User: How does this starting antibody Fv sit on its target, the sporulation inhibitor of replication protein SirA from Bacillaceae?

Starting design: VH: QVQLQESGPGLVKPSETLSLTCTVSGFPVTDYQNHWVRQAPGKGLEWLGVILPGGKALYNTPFTSRLTISVDTSKNQFSLKLSSVTAADTAVYYCARMKVNGLDHWGQGTLVTVSS VL: EIVLTQSPDFQSVTPKEKVTITCRASQSVVDSLHWYQQKPDQSPKLLIKHASTLESGIPSRFSGSGSGTDFTLTINSLEAEDAATYYCQQDLFLPSTFGQGTKLEIK

Target: MRIYLIYLIEDEFAEYFYGRESKIVELFRAEKQSNGDLLEAIRNQIKYITRPLPYLDLHKHLSHSVENREFFIKGKTYCKESSHKKDRAELSIEERFLQLKAWGGYDSESSFFEALRKFDGRFLAMDMKHNHYGWVKPIKERKYV

Predicted starting complex, target first:
């Protein structure tokens, strides 16, 4: 099972941290390792560089972009499940981040990433368990990464 | 050999526009973040802004209305224009680049005096 | 804006002594804190990047430590050429900011 946390980054910070994304990831790690007043300070720093999710616009976009017989909505969760039941993905919209869970092959989670690429904004996806991260949509077109 | 060199007028009249150019060699100006930093005589360092590889400029808050940073990729240069200058803008102006962490190469600086 | 406060503002030091300069950030900058040396009439020079990594070509007597809000630059055996002003800088958040500087002079 793969778990992605996906944040909408303010455009100027997305540009500023391009090529230095580890700085943002380390801020989120510091949040997980902190408590009390330090945790609250780090949360405010995260709010400074991220945008709250535009839920209504995002909901409308996902509903149009992922319409097929393999997609369905269960409560507040967007689900994709292959006919084999082996490939499955679930996307939930929280206040400031998306959570994407995926099982099996990449087809299910790739569909969600493709939909998010078409949405206006700079999404940074992070797999904290495996220390993988990247932009859902390139900040500029690069051929060397 | 990475080099940055500031150039421009050393004297600017109050209310006019300060204009500086940083000529870069040893790397493409489009591949790094290119920053402007200034230092008033006897004072500390003040970050002014940056031009990013994608061509977007970001400015320190007090300067957002009077500062423009731009790039000329054909000349491998980036530039600063500061409008409506006063005596408080008298400083040594440095251009510098950032690779990943910290401003690792600096120009030699150029003194700009704002005086009538 | 993140304020960086250096201590001390000024220090007169004897060669071969250990020197410690501190930098305190008003909010956490994690490890995105850099140290610069500026000798009289020269441009600043990067010494230490991301809190503790020595820049290429910098003598090993310089070291950096800390994370979050409290950072330290150490010169373990001061040389006469180390007389300079030292600045910390954070670049995690915009605007990037510098400390006010610490001037070291040789006795």
């Amino acid at each position: 099972m793969r778990i992605y946390l996906i944040y909408l980054i303010e455009d100027e910070f997305a540009e500023y941290f391009y090529g230095r994304e580890s700085k943002i990831v380390e801020l989120f790690r510091a949040e997980k390792q902190s408590n009390g007043d330090l945790l609250e300070a780090i949360r405010n720093q995260i709010k400074y560089i991220t945008r709250p999710l535009p839920y209504l616009d995002l909901h409308k976009h996902l509903s149009h972009s992922v319409e097929n017989r393999e997609f369905f909505i269960k409560g507040k969760t967007y689900c994709k499940e292959s006919s084999h039941k082996k490939d499955r993905a679930e996307l939930s919209i929280e206040e400031r981040f998306l959570q994407l869970k995926a099982w099996g092959g990449y087809d299910s989670e790739s569909s969600f990433f493709e939909a998010l690429r078409k949405f206006d904004g700079r999404f940074l996806a992070m797999d904290m368990k495996h220390n993988h991260y990247g932009w859902v949509k390139p900040i500029k077109e690069r051929k060397y990464v | 050999q990475v080099q940055l060199q500031e150039s421009g007028p050393g004297l600017v009249k109050p209310s006019e526009t300060l204009s500086l150019t940083c000529t870069v060699s040893g790397f493409p100006v489009t591949d790094y973040q290119n920053h402007w930093v200034r230092q008033a005589p006897g004072k500390g360092l003040e970050w002014l802004g940056v031009i990013l590889p994608g061509g977007k400029a970001l400015y320190n808050t007090p300067f957002t209305s009077r500062l423009t940073i731009s790039v000329d990729t054909s000349k491998n240069q980036f530039s600063l224009k500061l409008s409506s200058v006063t005596a408080a803008d008298t400083a040594v102006y440095y251009c510098a680049r950032m690779k990943v962490n910290g401003l690792d190469h600096w120009g030699q600086g150029t003194l700009v005096t704002v005086s009538s | 804006e993140i304020v960086l406060t250096q201590s001390p503002d000024f220090q007169s030091v004897t060669p071969k002594e250990k020197v410690t300069i501190t930098c305190r950030a008003s909010q956490s900058v994690v490890d995105s804190l850099h140290w610069y040396q500026q000798k009289p009439d020269q441009s600043p020079k990067l010494l230490i990047k991301h809190a503790s990594t020595l820049e290429s070509g910098i003598p090993s007597r310089f070291s950096g430590s800390g994370s979050g809000t409290d950072f330290t630059l150490t010169i373990n055996s001061l040389e006469a050429e180390d007389a300079a002003t030292y600045y910390c800088q954070q670049d995690l958040f915009l605007p990037s900011t510098f400390g006010q500087g610490t001037k070291l002079e040789i006795k």

Model: All structures and binding outcomes here are computed, not measured. Numbering runs sequentially along each chain.

The Fv sits on a largely helical surface. Heavy Gln33, heavy Leu52 and light Leu94 gather around target Tyr16. Light Asp91 forms a salt bridge with target Arg20, heavy Asn101 hydrogen-bonds to target Lys23, and light Phe93 lies against target Leu27, Gln45 and Ile49.

User: What is your verdict on heavy p.Pro28Ser: a help, a hindrance, or neither?

Model: Neither, really, by prediction. Neither proline nor serine at this CDR-H1 position keeps a steady contact with SirA. Light Val30 loses its contact with target Leu27, and light Leu94 its backbone hydrogen bond to target Tyr48, at no evident cost. The start remains the working design.

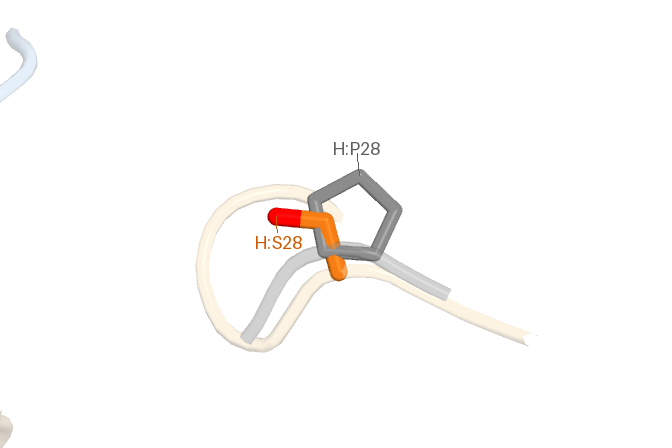
Heavy p.Pro28Ser is shown with the old binder laid onto the new pose, old side chain gray and new orange; target residues, otherwise blue, are too distant to draw. In every panel, a dashed line is a polar contact in that particular model; the text follows the consensus of the predictions, so the two can differ.

User: What consequence does light p.Asp31Leu have for binding?

Model: Predicted binding becomes much stronger. In CDR-L1, the aspartate only grazes target Lys23, and the leucine only grazes target Glu26. The pose shifts, bringing heavy Thr30, Pro53 and Thr73 against target Tyr144, while light Leu94 loses its bond to target Tyr48. Removing a negative charge near Glu26 may help, though such faint local contacts hardly explain so large a gain. This mutant becomes the working design.

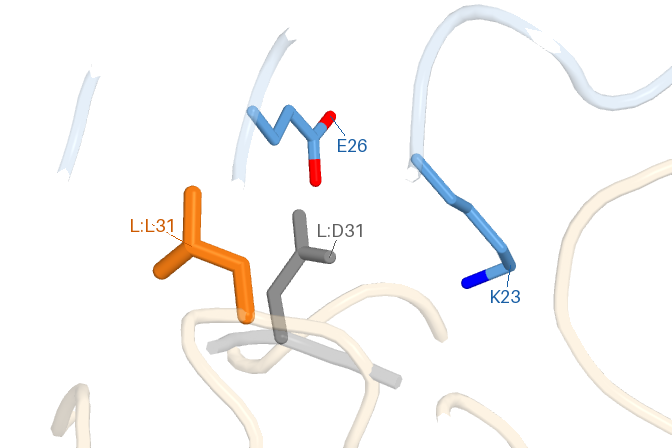
Light p.Asp31Leu is shown with target Lys23 and Glu26.

User: Can the heavy p.Pro53Gly mutant out-bind the working design?

Model: No, the predictions put them about level. The CDR-H2 proline makes a backbone hydrogen bond to target Tyr144, whereas glycine has no lasting contact. Some packing elsewhere goes too, while light Gln27 gains a hydrogen bond to target Gln45, which may compensate. Proline stays.

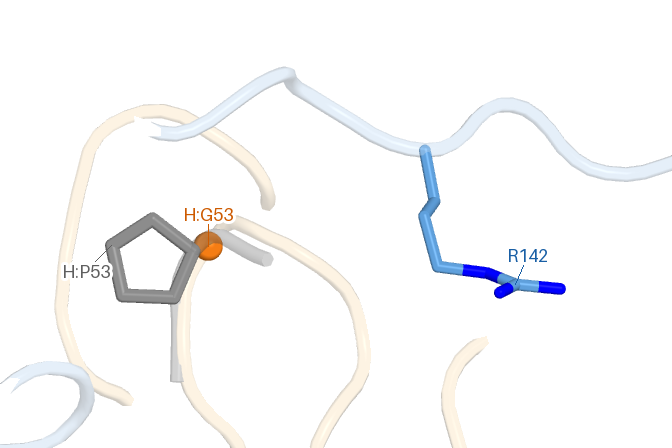
Heavy p.Pro53Gly is shown with target Arg142.

User: How does light p.Phe93Met affect the thermodynamic favourability of binding?

Model: It is essentially unaffected, as modelled. In CDR-L3, phenylalanine rests against target Gln45, Tyr48 and Ile49. Methionine keeps Gln45 and Ile49 and trades Tyr48 for target Phe13, suggesting that a flexible nonpolar chain can stand in for the ring. The working design keeps phenylalanine.

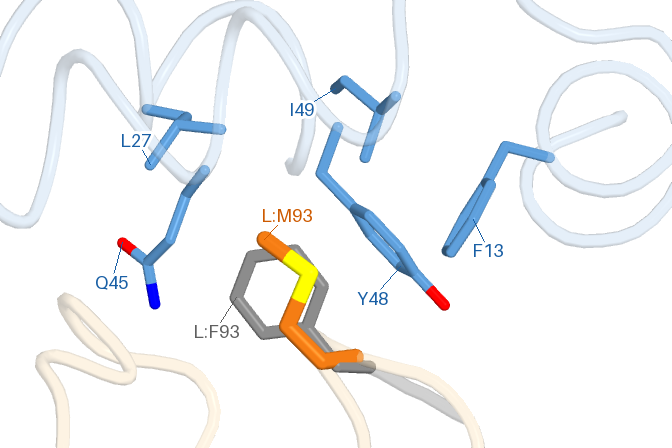
Light p.Phe93Met is shown with target Phe13, Leu27, Gln45, Tyr48 and Ile49.

User: Is light p.Ser32Trp a help, a hindrance, or neither?

Model: A severe hindrance, by prediction. The CDR-L1 serine hydrogen-bonds to target Lys23. With tryptophan, the Fv cannot be placed reliably, so its contacts are unknown. The bulky ring plausibly does not fit where the small hydroxyl does. Serine stays.

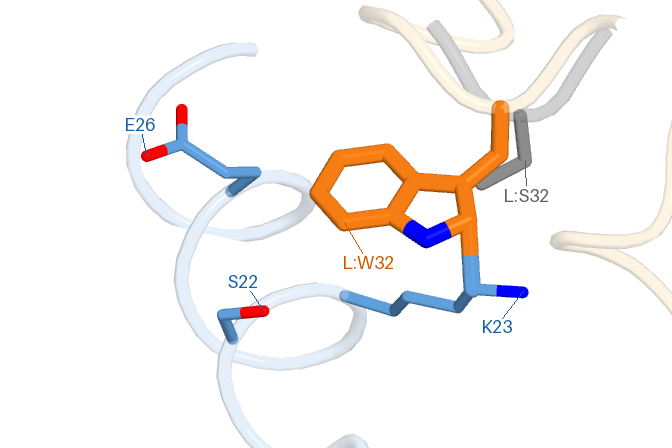
Light p.Ser32Trp is shown with target Ser22, Lys23 and Glu26.

User: What does light p.Ser96Leu do to binding?

Model: Binding is predicted to become stronger. Serine at this CDR-L3 position has no steady target partner, while leucine just reaches target Tyr16 and may give its ring more nonpolar surroundings. Light Gln27 gains a hydrogen bond to target Gln45, while heavy Thr30 and Pro53 lose their contacts with target Tyr144, and heavy Leu58 its contact with Tyr16. The mutation is carried forward.

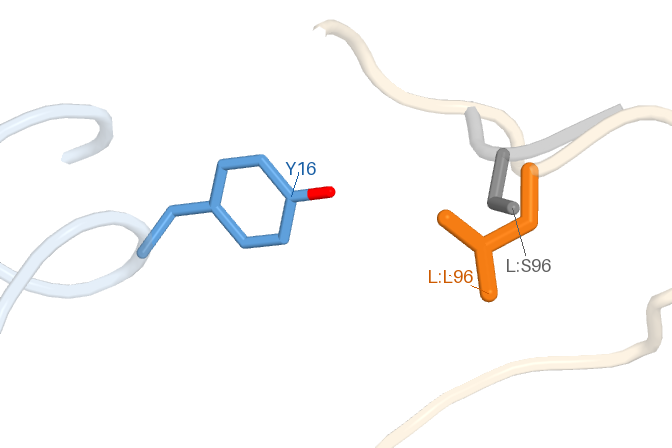
Light p.Ser96Leu is shown with target Tyr16.

User: Can light p.Leu94Ile beat the working design?

Model: No, it roughly ties in predicted binding. Both isomers lean on target Tyr16 from CDR-L3, so either branching pattern seems acceptable. Heavy Leu58 and light Leu96 also settle against Tyr16, and heavy Lys56 against target Glu15, without clear benefit. Leucine is retained.

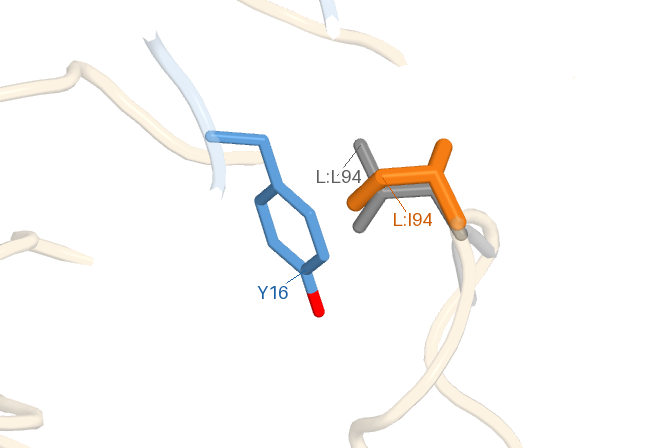
Light p.Leu94Ile is shown with target Tyr16.

User: How is the favourability of binding affected by heavy p.Thr30Tyr?

Model: It is predicted to stay about the same. In the working design, this CDR-H1 threonine has no persistent contact with SirA, and the larger tyrosine finds none either. The mutation is not kept.

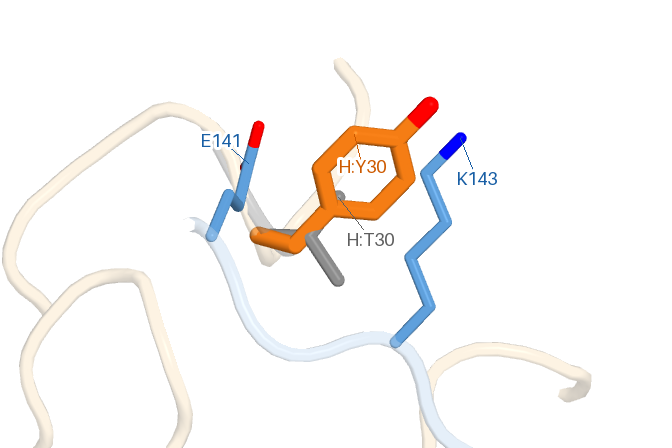
Heavy p.Thr30Tyr is shown with target Glu141 and Lys143.

User: What is your verdict on light p.Phe93Tyr?

Model: It is a large predicted hindrance. Phenylalanine nestles against target Gln45, Tyr48 and Ile49. Tyrosine touches Gln45 and hydrogen-bonds to it, but loses Tyr48 and Ile49 as the pose shifts. Since methionine is tolerated, the likely problem is the added hydroxyl, which lengthens a rigid ring and brings polarity to a mostly nonpolar patch. Phenylalanine stays.

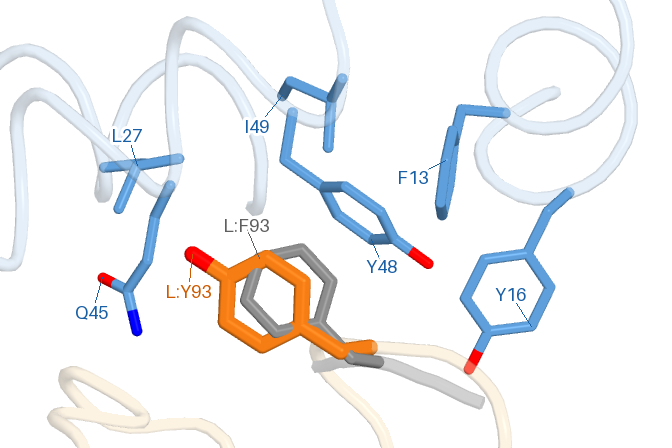
Light p.Phe93Tyr is shown with target Phe13, Tyr16, Leu27, Gln45, Tyr48 and Ile49.

User: What consequence does heavy p.Pro28Ser have in the current working design?

Model: None to speak of; computed binding is about unchanged. As in the starting design, neither residue engages the target steadily, so proline remains.

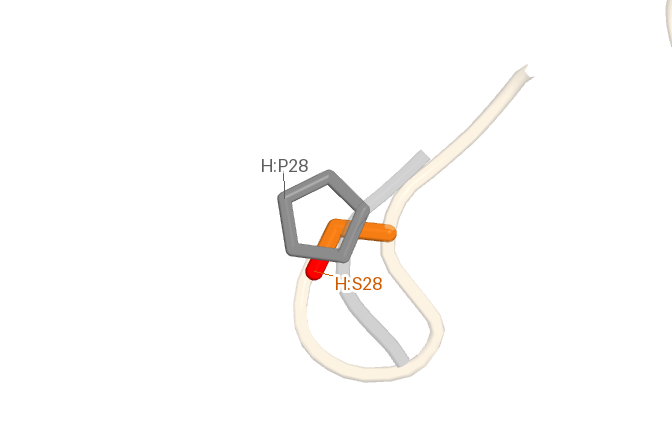
Heavy p.Pro28Ser is shown with no target residue near enough to draw.

User: Can the heavy p.Leu58Lys mutant out-bind the working design?

Model: Yes, it is predicted to. The CDR-H2 leucine lies against target Glu12, whereas lysine lightly brushes target Glu12 and Glu15. It forms no salt bridge, but a positive charge probably suits this acidic patch, since attraction does not require tight contact. The mutation joins the working design.

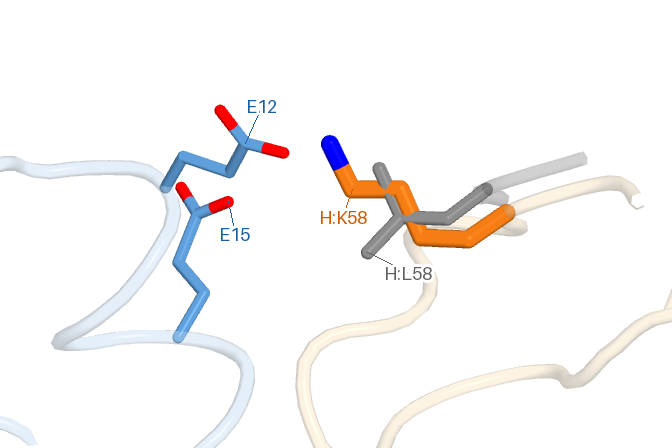
Heavy p.Leu58Lys is shown with target Glu12 and Glu15.

User: What happens to the thermodynamic favourability of binding with light p.Asp91Trp?

Model: It goes down sharply in the predictions. This CDR-L3 aspartate makes salt bridges with target Arg20 and Lys23, plus backbone hydrogen bonds with target Tyr16 and Arg20. Tryptophan loses them all and merely skims target Gln45 in a different pose. Lost charge and added bulk may both contribute. Aspartate stays.

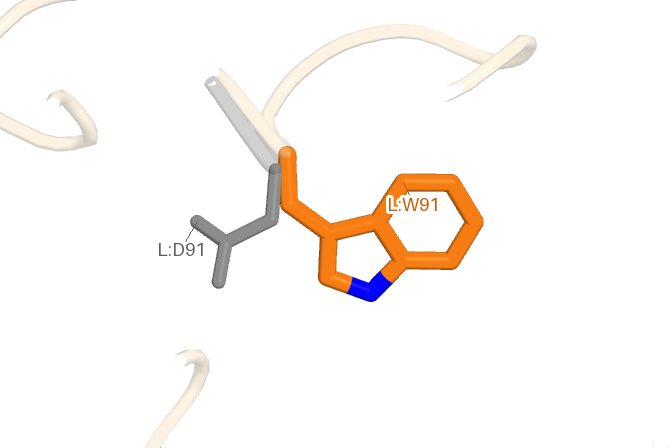
Light p.Asp91Trp is shown with the old binder laid onto the new pose and no target residue near enough to draw.

User: Does light p.Ser32Glu help, hinder, or do neither?

Model: It greatly hinders predicted binding. Glutamate replaces serine's hydrogen bond to target Lys23 with packing and a salt bridge, but puts its charge close to target Glu26. Light His50 also loses its packing against Glu26, light Gln27 its bond to target Gln45, and light Asp91 its backbone bond to target Arg20. Repulsion may contribute, and the tryptophan result suggests that size matters too. Serine is kept.

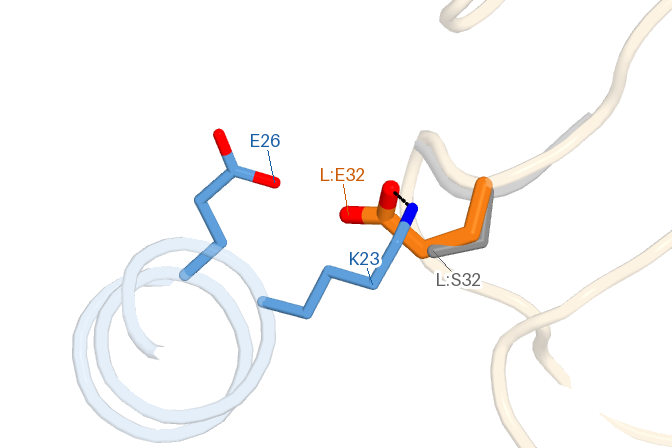
Light p.Ser32Glu is shown with target Lys23 and Glu26.

User: What effect does heavy p.Val100Gln have on binding?

Model: Little or none, as modelled. Both residues make a backbone hydrogen bond from CDR-H3 to target Arg20, which may be why the swap is tolerated. Glutamine also rests against that arginine, to no clear advantage. Valine stays.

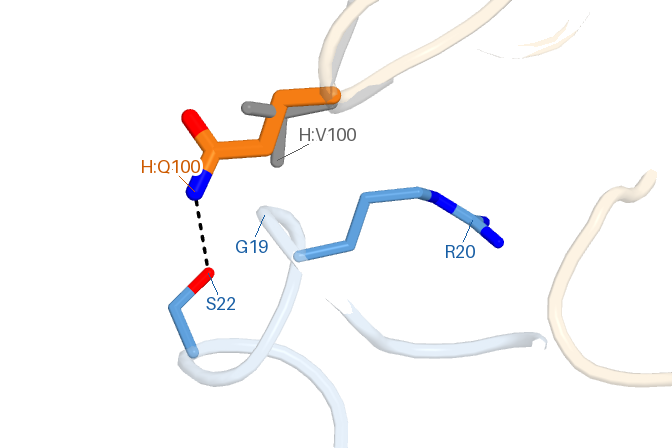
Heavy p.Val100Gln is shown with target Gly19, Arg20 and Ser22.

User: Can heavy p.Lys58Arg outdo the working design?

Model: No, it is expected to bind about equally. Lysine makes glancing contact with target Glu12 and Glu15, and arginine with Glu12 alone. Both are positive, consistent with charge mattering more than shape here. Lysine remains.

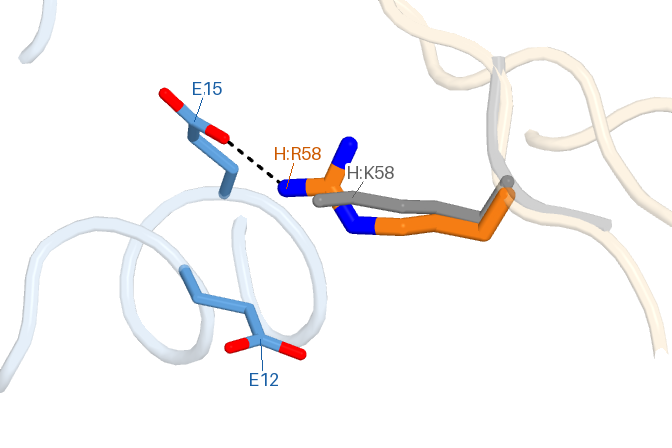
Heavy p.Lys58Arg is shown with target Glu12 and Glu15.

User: Which design is best overall?

Model: It is the one carrying light p.Asp31Leu, light p.Ser96Leu and heavy p.Leu58Lys. Its predicted binding is far better than the start's, and its interface is modelled with confidence.

Final design: VH: QVQLQESGPGLVKPSETLSLTCTVSGFPVTDYQNHWVRQAPGKGLEWLGVILPGGKAKYNTPFTSRLTISVDTSKNQFSLKLSSVTAADTAVYYCARMKVNGLDHWGQGTLVTVSS VL: EIVLTQSPDFQSVTPKEKVTITCRASQSVVLSLHWYQQKPDQSPKLLIKHASTLESGIPSRFSGSGSGTDFTLTINSLEAEDAATYYCQQDLFLPLTFGQGTKLEIK

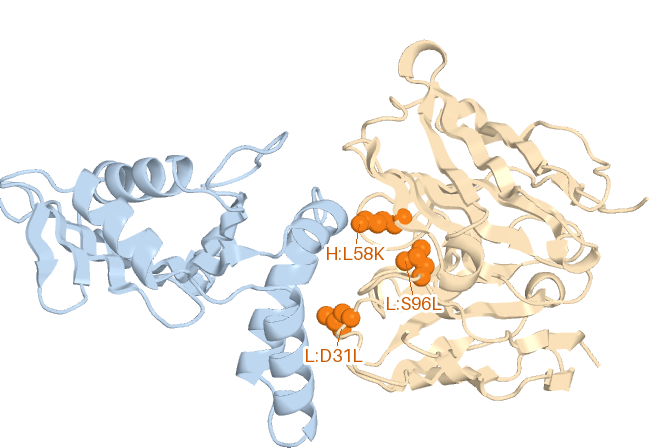
The whole final complex is shown with the target pale blue, the binder pale orange and the side chains that differ from the start as orange spheres.

User: What does SirA want from a binder?

Model: The predictions favor aspartate at light 91, pairing with target Arg20 and Lys23, and a small polar serine at light 32. Heavy Met98, Val100 and Asn101 support the same basic patch. Light 93 does best with a nonpolar side chain, phenylalanine or methionine, against target Phe13, Gln45 and Ile49. Target Tyr16 is held by heavy Gln33, heavy Leu52 and either leucine or isoleucine at light 94.

Around that core, the predictions favor leucine at light 31 and 96, and a positive residue at heavy 58, near heavy Lys56 and its salt bridge to target Glu15. They show little gain from the mutations at heavy 28, 30, 53 and 100. They argue against tryptophan at light 91, tryptophan or glutamate at light 32, and tyrosine at light 93: a new hydrogen bond or salt bridge need not repay the contacts it disrupts.